Client: The target is colicin, with this sequence: MKIPDWLLLALWRSMIGEVYSDIRAVAVSLSEERQLTIRYYLDREPTDFDWESLEVVATNLSAQIGTDKIAHVELECEFSDLPVGKLDFMDGVVYSRREYDMPQ

The starting nanobody is: EVQLLESGGGEVQPGGSLRLSCAASGFTFSDYLMSWYRQAPGKQREWVSTILSSGTAVYAESVKGRFTISRDNAKNTLYLQMSSLRAEDTAVYYCAKGNEGVFFLEGVAEELFYWGQGTLVTVKP

Predicted complex (target, then binder):
Amino acid sequence: MKIPDWLLLALWRSMIGEVYSDIRAVAVSLSEERQLTIRYYLDREPTDFDWESLEVVATNLSAQIGTDKIAHVELECEFSDLPVGKLDFMDGVVYSRREYDMPQ
Amino acid sequence: EVQLLESGGGEVQPGGSLRLSCAASGFTFSDYLMSWYRQAPGKQREWVSTILSSGTAVYAESVKGRFTISRDNAKNTLYLQMSSLRAEDTAVYYCAKGNEGVFFLEGVAEELFYWGQGTLVTVKP
């Protein structure tokens, strides 16, 4: 499902000041039942800190978005050492950190 | 093939203005969000501004109020109007198009983007 502009803007606002260097990417999906999944891809195994960060993002989002637009938010947090181009971004990637490759 | 060509860079005094352009080809320009990034010597490439396909614009805090992003879909051209320029704005400025499903304000996974060659902006002391 395509991510609508209102959700992109809300997600971006919700992540201001929350992203940190261990987060490789933040991917999302939105189902037709209005379930939003937010997933951190980390460069190390998740800890309580990472789950707490993701809950802050979800709280920031809930402060902006009514339940008529998003019925439920699922949070996911996982380590991956795959190249960034191989990660499953679901419906879209809304943050991706620099991975030391240069553009060509 | 996706091609992005930046122009309009140059030398300017502090407080001055420049307008950057990015000519785009090889894709349906109006369907995609477009971004400007910049890279100062010795620094990582950083996000400057994004304009959504709807025309909604977002800006990094460091440039908000001084820079204006715009697009002309009839000309397949992205613009960045820069004013009140400062020494810290000195950088190579890049036009960027993401692949489908790529949406972000900060962070750079350069392999997820198509990039132009860049245009140098120098703000003299």
């Amino acid at each position: 499902m395509k991510i609508p502009d209102w959700l992109l803007l809300a997600l971006w606002r919700s992540m201001i000041g929350e992203v940190y260097s261990d987060i490789r990417a933040v991917a999302v999906s939105l189902s037709e039942e209005r379930q939003l999944t937010i997933r951190y891809y980390l460069d190390r195994e998740p800890t309580d800190f990472d789950w707490e960060s993701l809950e802050v993002v979800a709280t920031n989002l809930s402060a902006q978005i009514g339940t008529d637009k998003i019925a439920h938010v699922e949070l996911e947090c996982e380590f991956s050492d795959l190249p960034v181009g191989k990660l499953d971004f679901m419906d879209g990637v809304v943050y991706s950190r620099r991975e030391y490759d240069m553009p060509q | 093939e996706v091609q992005l060509l930046e122009s309009g860079g140059g030398e300017v005094q502090p407080g001055g203005s420049l307008r950057l352009s990015c000519a785009a080809s090889g894709f349906t320009f109006s369907d995609y969000l477009m971004s400007w990034y910049r890279q100062a010597p010795g620094k990582q490439r950083e996000w400057v501004s994004t304009i959504l396909s709807s025309g909604t614009a977002v800006y990094a805090e460091s440039v908000k109020g001084r820079f204006t992003i715009s697009r002309d879909n009839a000309k397949n051209t992205l613009y960045l109007q820069m004013s009140s320029l400062r020494a810290e704005d000195t950088a190579v400025y890049y036009c960027a198009k993401g692949n489908e499903g790529v949406f972000f304000l900060e962070g750079v996974a350069e392999e997820l983007f198509y990039w132009g060659q860049g245009t140098l902006v120098t703000v003299k002391p």

Consultant: Every structure and binding outcome here is a prediction from modelled complexes of the two proteins, not a measurement.

Client: With each chain numbered sequentially, the first round is V58W+L112N. In the model, does it tighten or loosen the complex?

Consultant: It loosens the modelled complex, so the starting design remains the baseline. The binder's Val58, in CDR2, only grazes target Leu9 and Trp12, while Leu112, in CDR3, rests against target Phe89. The variant has no reliable pose. Polar asparagine may be a poor partner for that ring, but the bulky tryptophan could also be responsible.

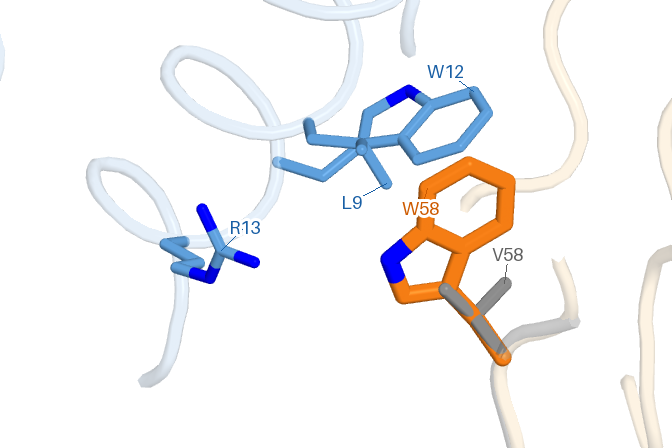
V58W overlaid on the baseline pose, with the old side chain gray, the new one orange, and target Leu9, Trp12 and Arg13 blue. Here and below, any dashes link polar atoms that lie close in one sampled model; only those that persist from model to model count as bonds in the text.

Client: Is F103Y likely to harm binding?

Consultant: No, it is predicted to help, and it becomes the baseline. Like phenylalanine, this CDR3 tyrosine nestles against target Ile3, Leu8 and Gly92 and shares a backbone hydrogen bond with target Val93. A hydrogen bond to target Trp12 also appears, but it comes from the binder's backbone, so the added hydroxyl does not directly explain the gain.

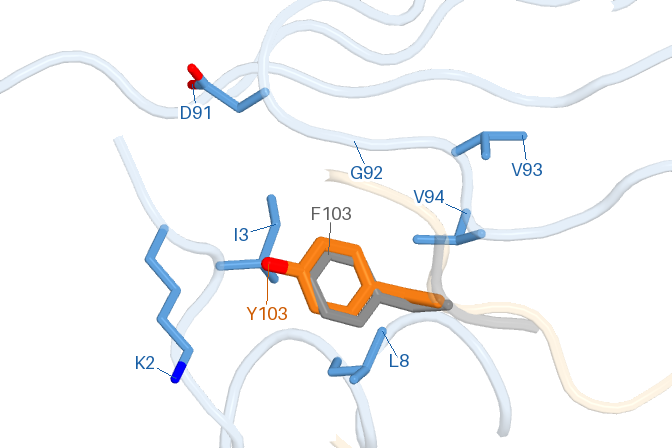
F103Y among target Ile3, Leu8, Gly92 and Val93.

Client: What is the expected outcome of F104W+V108Y relative to the baseline?

Consultant: Binding is likely much impaired. In the baseline's CDR3, Phe104 lies along the target strand from Val93 to Ser96, and Val108 meets target Arg98. The variant cannot be placed with confidence. Both side chains grow, so crowding at either site is plausible.

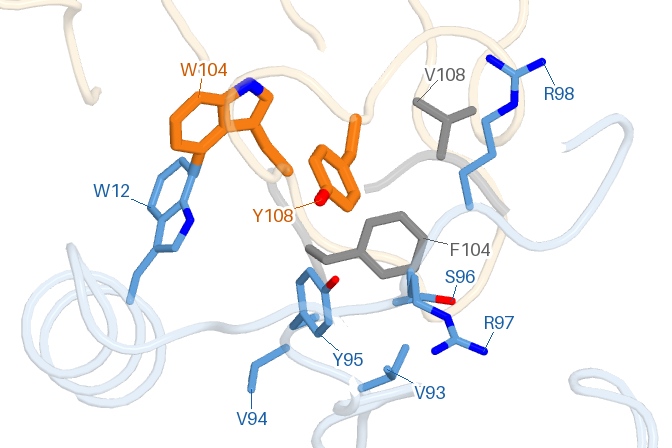
F104W+V108Y beside target Trp12 and the stretch from Val93 to Arg98.

Client: Is complex formation favoured or disfavoured by L112I?

Consultant: Strongly disfavoured, in the prediction. The binder's Leu112 leans on target Phe89, and with isoleucine no dependable pose emerges. Isoleucine is similarly hydrophobic but branches closer to the backbone, which suggests that shape matters here as well as greasiness.

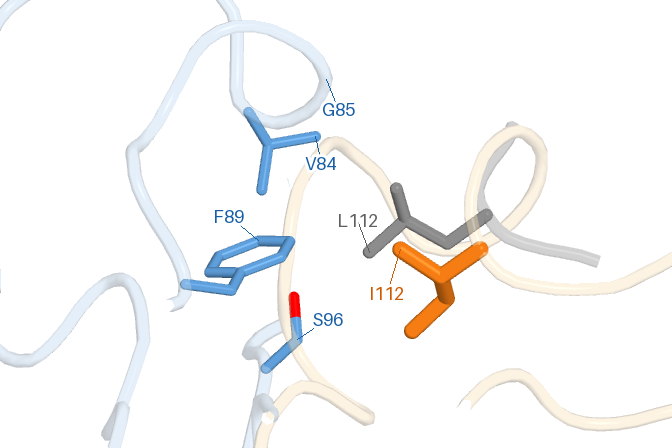
L112I overlaid on the baseline pose near target Val84, Gly85 and Phe89.

Client: Does S53I+F104L tighten or loosen the modelled complex?

Consultant: It is predicted to loosen it greatly. The binder's Ser53, in CDR2, brushes target Lys2 and Asp5, and Phe104 covers the target strand. No trustworthy pose remains. Isoleucine may sit badly beside charged residues, or leucine may fit the strand poorly; the pair does not separate these effects.

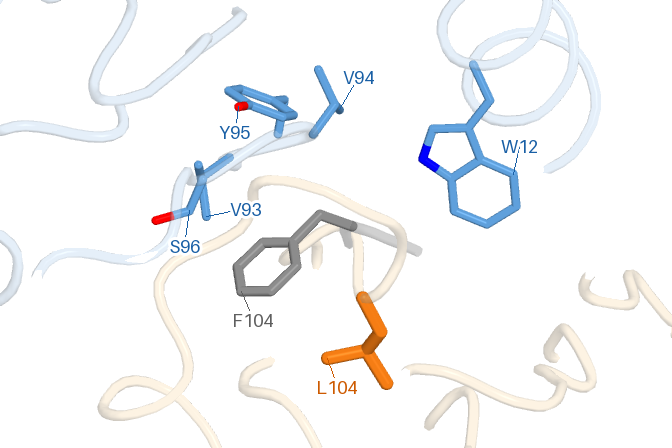
F104L overlaid on the baseline pose beside target Trp12 and Val93 to Ser96.

Client: Is Y103V+L105Y likely to be harmful?

Consultant: Yes, likely very harmful. The binder's Tyr103 fills the space by target Ile3, Leu8 and Gly92, and its CDR3 neighbour Leu105 presses on target Trp12. The variant's placement is uncertain. Valine may leave the first site underfilled, and tyrosine may overfill the second.

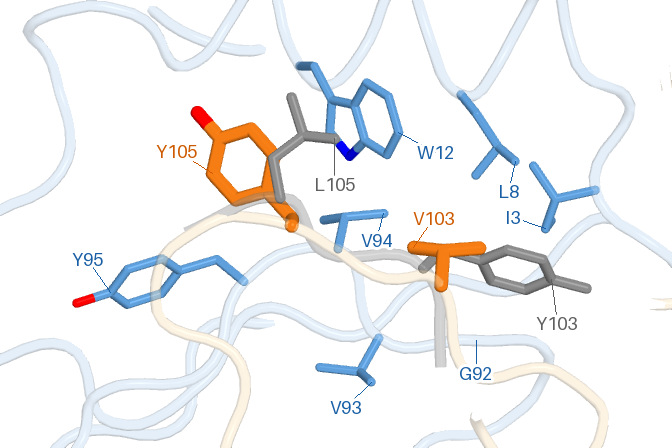
Y103V+L105Y with target Ile3, Leu8, Trp12 and Val93.

Client: How is T56R+G107R expected to compare with the baseline?

Consultant: Binding is likely far weaker. The binder's Thr56, in CDR2, skims target Leu9, and Gly107, in CDR3, lies lightly against target Ser96 to Arg98. The model finds no convincing pose with the two long, positive side chains, and such faint original contacts do not explain the size of the loss.

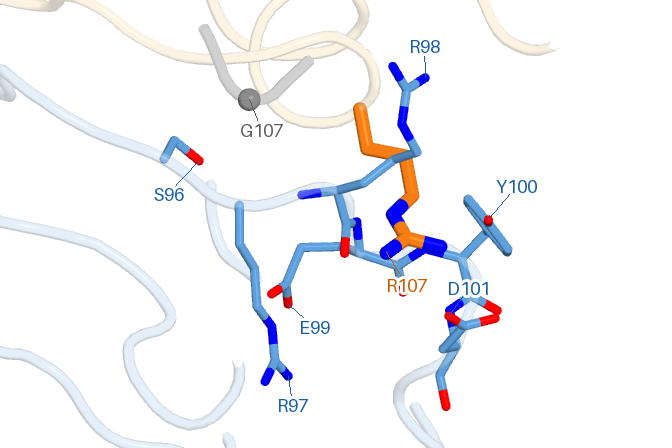
G107R overlaid on the baseline pose near target Ser96 to Asp101.

Client: Does F104S+G107L favour or disfavour complex formation?

Consultant: It strongly favours it in the model, and both substitutions join Tyr103 in the baseline. Where Phe104 simply lies against the strand, the binder's Ser104 hydrogen bonds to target Ser96, pairs backbone to backbone with target Val93 and still touches target Tyr95. Leu107, like the glycine, makes only glancing contact with target Ser96 to Arg98. A small polar side chain at 104 may let CDR3 settle closer to the strand, though neither substitution is tested alone.

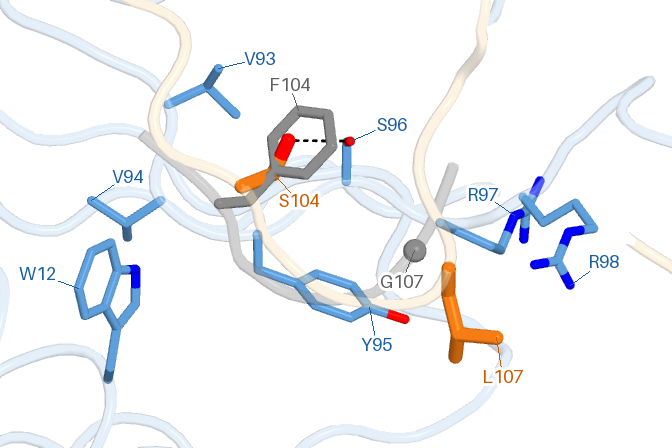
F104S+G107L along target Val93 to Arg98, with Trp12.

Client: In the model, does L33W+G101Y tighten or loosen the complex?

Consultant: It loosens the computed complex markedly. The binder's Leu33, in CDR1, contacts target Trp12, and Gly101, in CDR3, forms a backbone hydrogen bond with target Val93. The variant has no credible pose. Either large ring might obstruct that close approach.

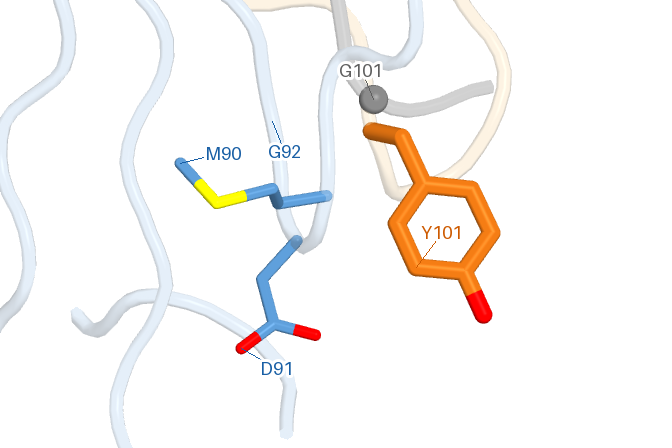
G101Y beside target Met90, Asp91 and Gly92.

Client: Is G101M likely to hurt binding?

Consultant: Yes, it is predicted to hurt a great deal. The binder's Met101 keeps the backbone bond to target Val93 and adds contact with target Asp91, while Ala109 gains contact with target Val84. However, the binder's Ser104 loses its own backbone bond to Val93, gaining a bond to the backbone of target Ser96. Glycine's small size or flexibility may support a strand pairing that extra contacts cannot replace.

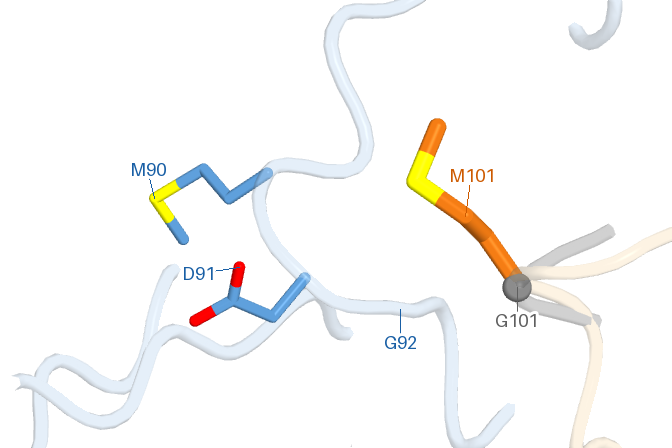
G101M beside target Met90, Asp91 and Gly92.

Client: What is the expected result of L52N against the baseline?

Consultant: Binding is likely severely impaired. The binder's Leu52, in CDR2, spans Asp5, Leu9 and Trp12 on a target helix, and asparagine leaves no reliable pose. The two side chains are similar in size, so lost hydrophobic contact is the probable cause.

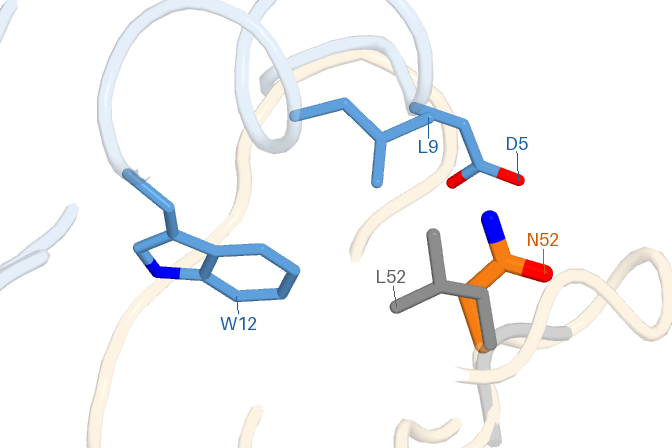
L52N overlaid on the baseline pose against target Asp5, Leu9 and Trp12.

Client: Is complex formation favoured or disfavoured by L105V?

Consultant: Heavily disfavoured, by prediction. The binder's Leu105 sits on target Trp12, but with valine the pose shifts: Val105 meets target Ala58 and pairs with the backbone of target Val73. The binder also loses the hydrogen bond from Gln44 to target Arg98 and the contact of Thr56 with target Leu9. Leucine's longer reach may help anchor the original arrangement.

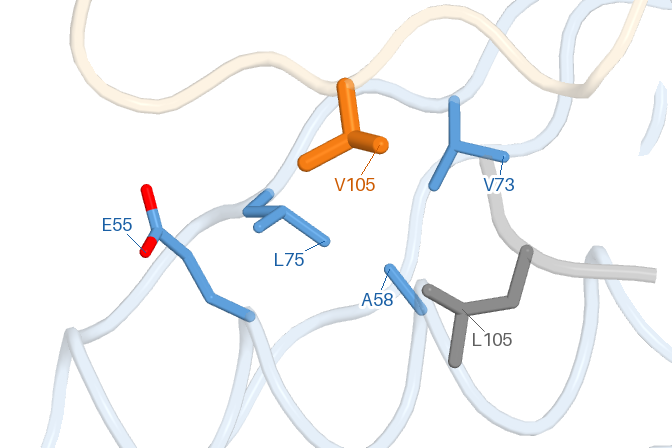
L105V with the baseline binder overlaid on the variant's pose, near target Glu55, Ala58, Val73 and Leu75.

Client: Does S53K+L107Q make the modelled complex tighter or looser?

Consultant: Much looser, as computed. The binder's Ser53 only just reaches target Asp5, and Leu107 is similarly marginal against target Ser96 to Arg98. Lysine could in principle pair with that aspartate, but the variant cannot be placed reliably, and the contacts leave the loss unexplained.

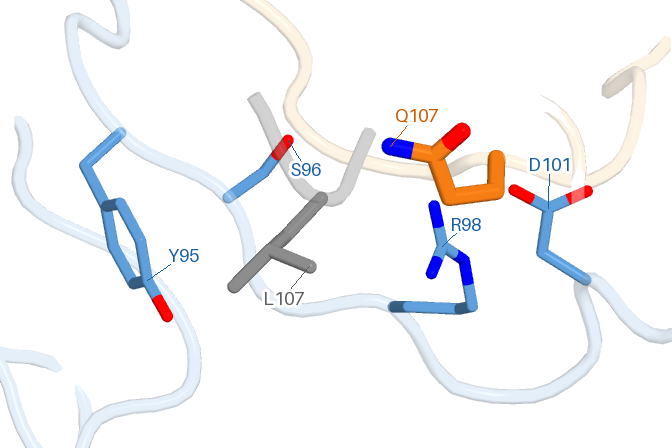
L107Q overlaid on the baseline pose near target Tyr95, Ser96, Arg98 and Asp101.

Client: Is G101Y+Y103M likely to be harmful to binding?

Consultant: Yes, likely very harmful. The binder's Gly101 and Tyr103 both bond to the backbone of target Val93, and the ring touches target Ile3, Leu8, Gly92 and Val94. No firm pose survives. The loss fits a preference for glycine at 101, so it says little about methionine at 103.

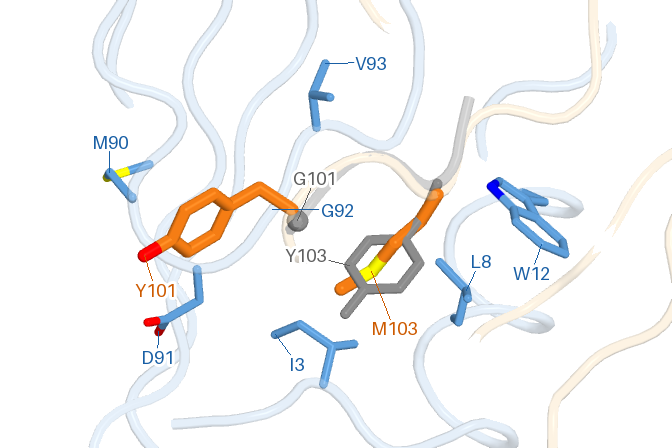
G101Y+Y103M among target Ile3, Leu8, Trp12 and Met90 to Val93.

Client: How is L107R+A109P expected to fare against the baseline?

Consultant: Binding is likely much impaired. Both CDR3 positions go from light to closer contact: Arg107 lies against target Arg98 and bonds to its backbone, and Pro109 meets target Val84, Ser96 and Arg97. The binder's Ser104 also gains packing against target Ser96, but framework Arg45 loses its backbone hydrogen bond to target Arg98. Neighbouring positive charges, or proline's rigid backbone with no amide hydrogen, may outweigh the gains.

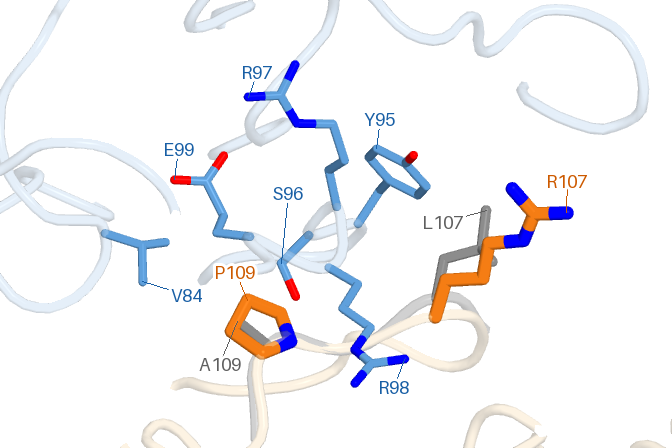
L107R+A109P with target Val84 and Tyr95 to Glu99.

Client: Does Y103F+L107N favour or disfavour the complex?

Consultant: It is predicted to favour it, and the pair is carried forward. The binder's Phe103 keeps the contacts with target Ile3, Leu8 and Gly92 and the backbone bonds to Trp12 and Val93, so the hydroxyl seems dispensable. Unlike leucine, Asn107 hydrogen bonds to target Tyr95 and pairs with the backbone of target Arg98. The binder's Ala109 gains contact with target Val84 and backbone bonds to target Ser96, although Gln44 loses its hydrogen bond to target Arg98. The new bonds plausibly explain the gain, but the two substitutions are not separated.

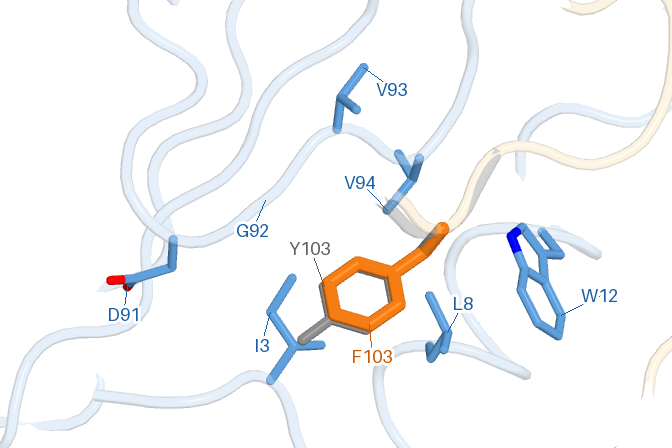
Y103F among target Ile3, Leu8, Trp12 and Val93.

Client: Which design ranks highest overall?

Consultant: That last one, which differs from the start by F104S+G107N and is predicted to bind far better, with a confidently modelled interface: EVQLLESGGGEVQPGGSLRLSCAASGFTFSDYLMSWYRQAPGKQREWVSTILSSGTAVYAESVKGRFTISRDNAKNTLYLQMSSLRAEDTAVYYCAKGNEGVFSLENVAEELFYWGQGTLVTVKP

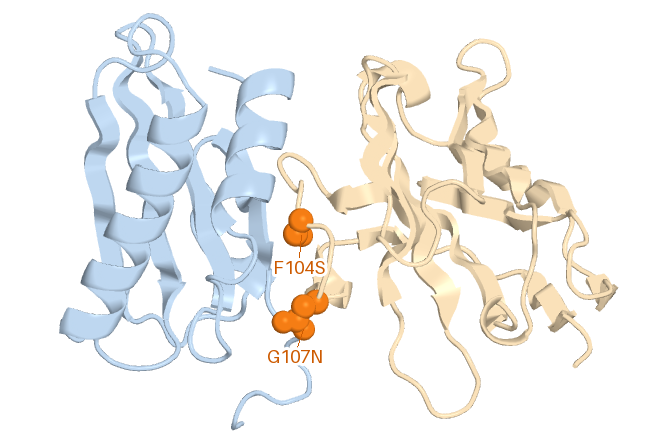
The whole final complex, with the target pale blue, the binder pale orange and the side chains of F104S+G107N as orange spheres.

Client: What does this target want from a binder?

Consultant: The predictions favour a CDR3 that hydrogen bonds along target Val93 to Arg98, with glycine at binder position 101, small polar serine at 104, asparagine at 107 and alanine at 109. Around it they favour well-fitted hydrophobic side chains: an aromatic ring at 103 against target Ile3 and Leu8, leucines at 52 and 105 against target Trp12, and leucine at 112 against target Phe89.

Single substitutions argue against bulk at binder position 101, polarity at 52, and branching near the backbone at 105 or 112. Less certainly, because they come in pairs, the predictions also discourage tryptophan or leucine at 104, arginine or glutamine at 107, proline at 109 and larger residues at 53.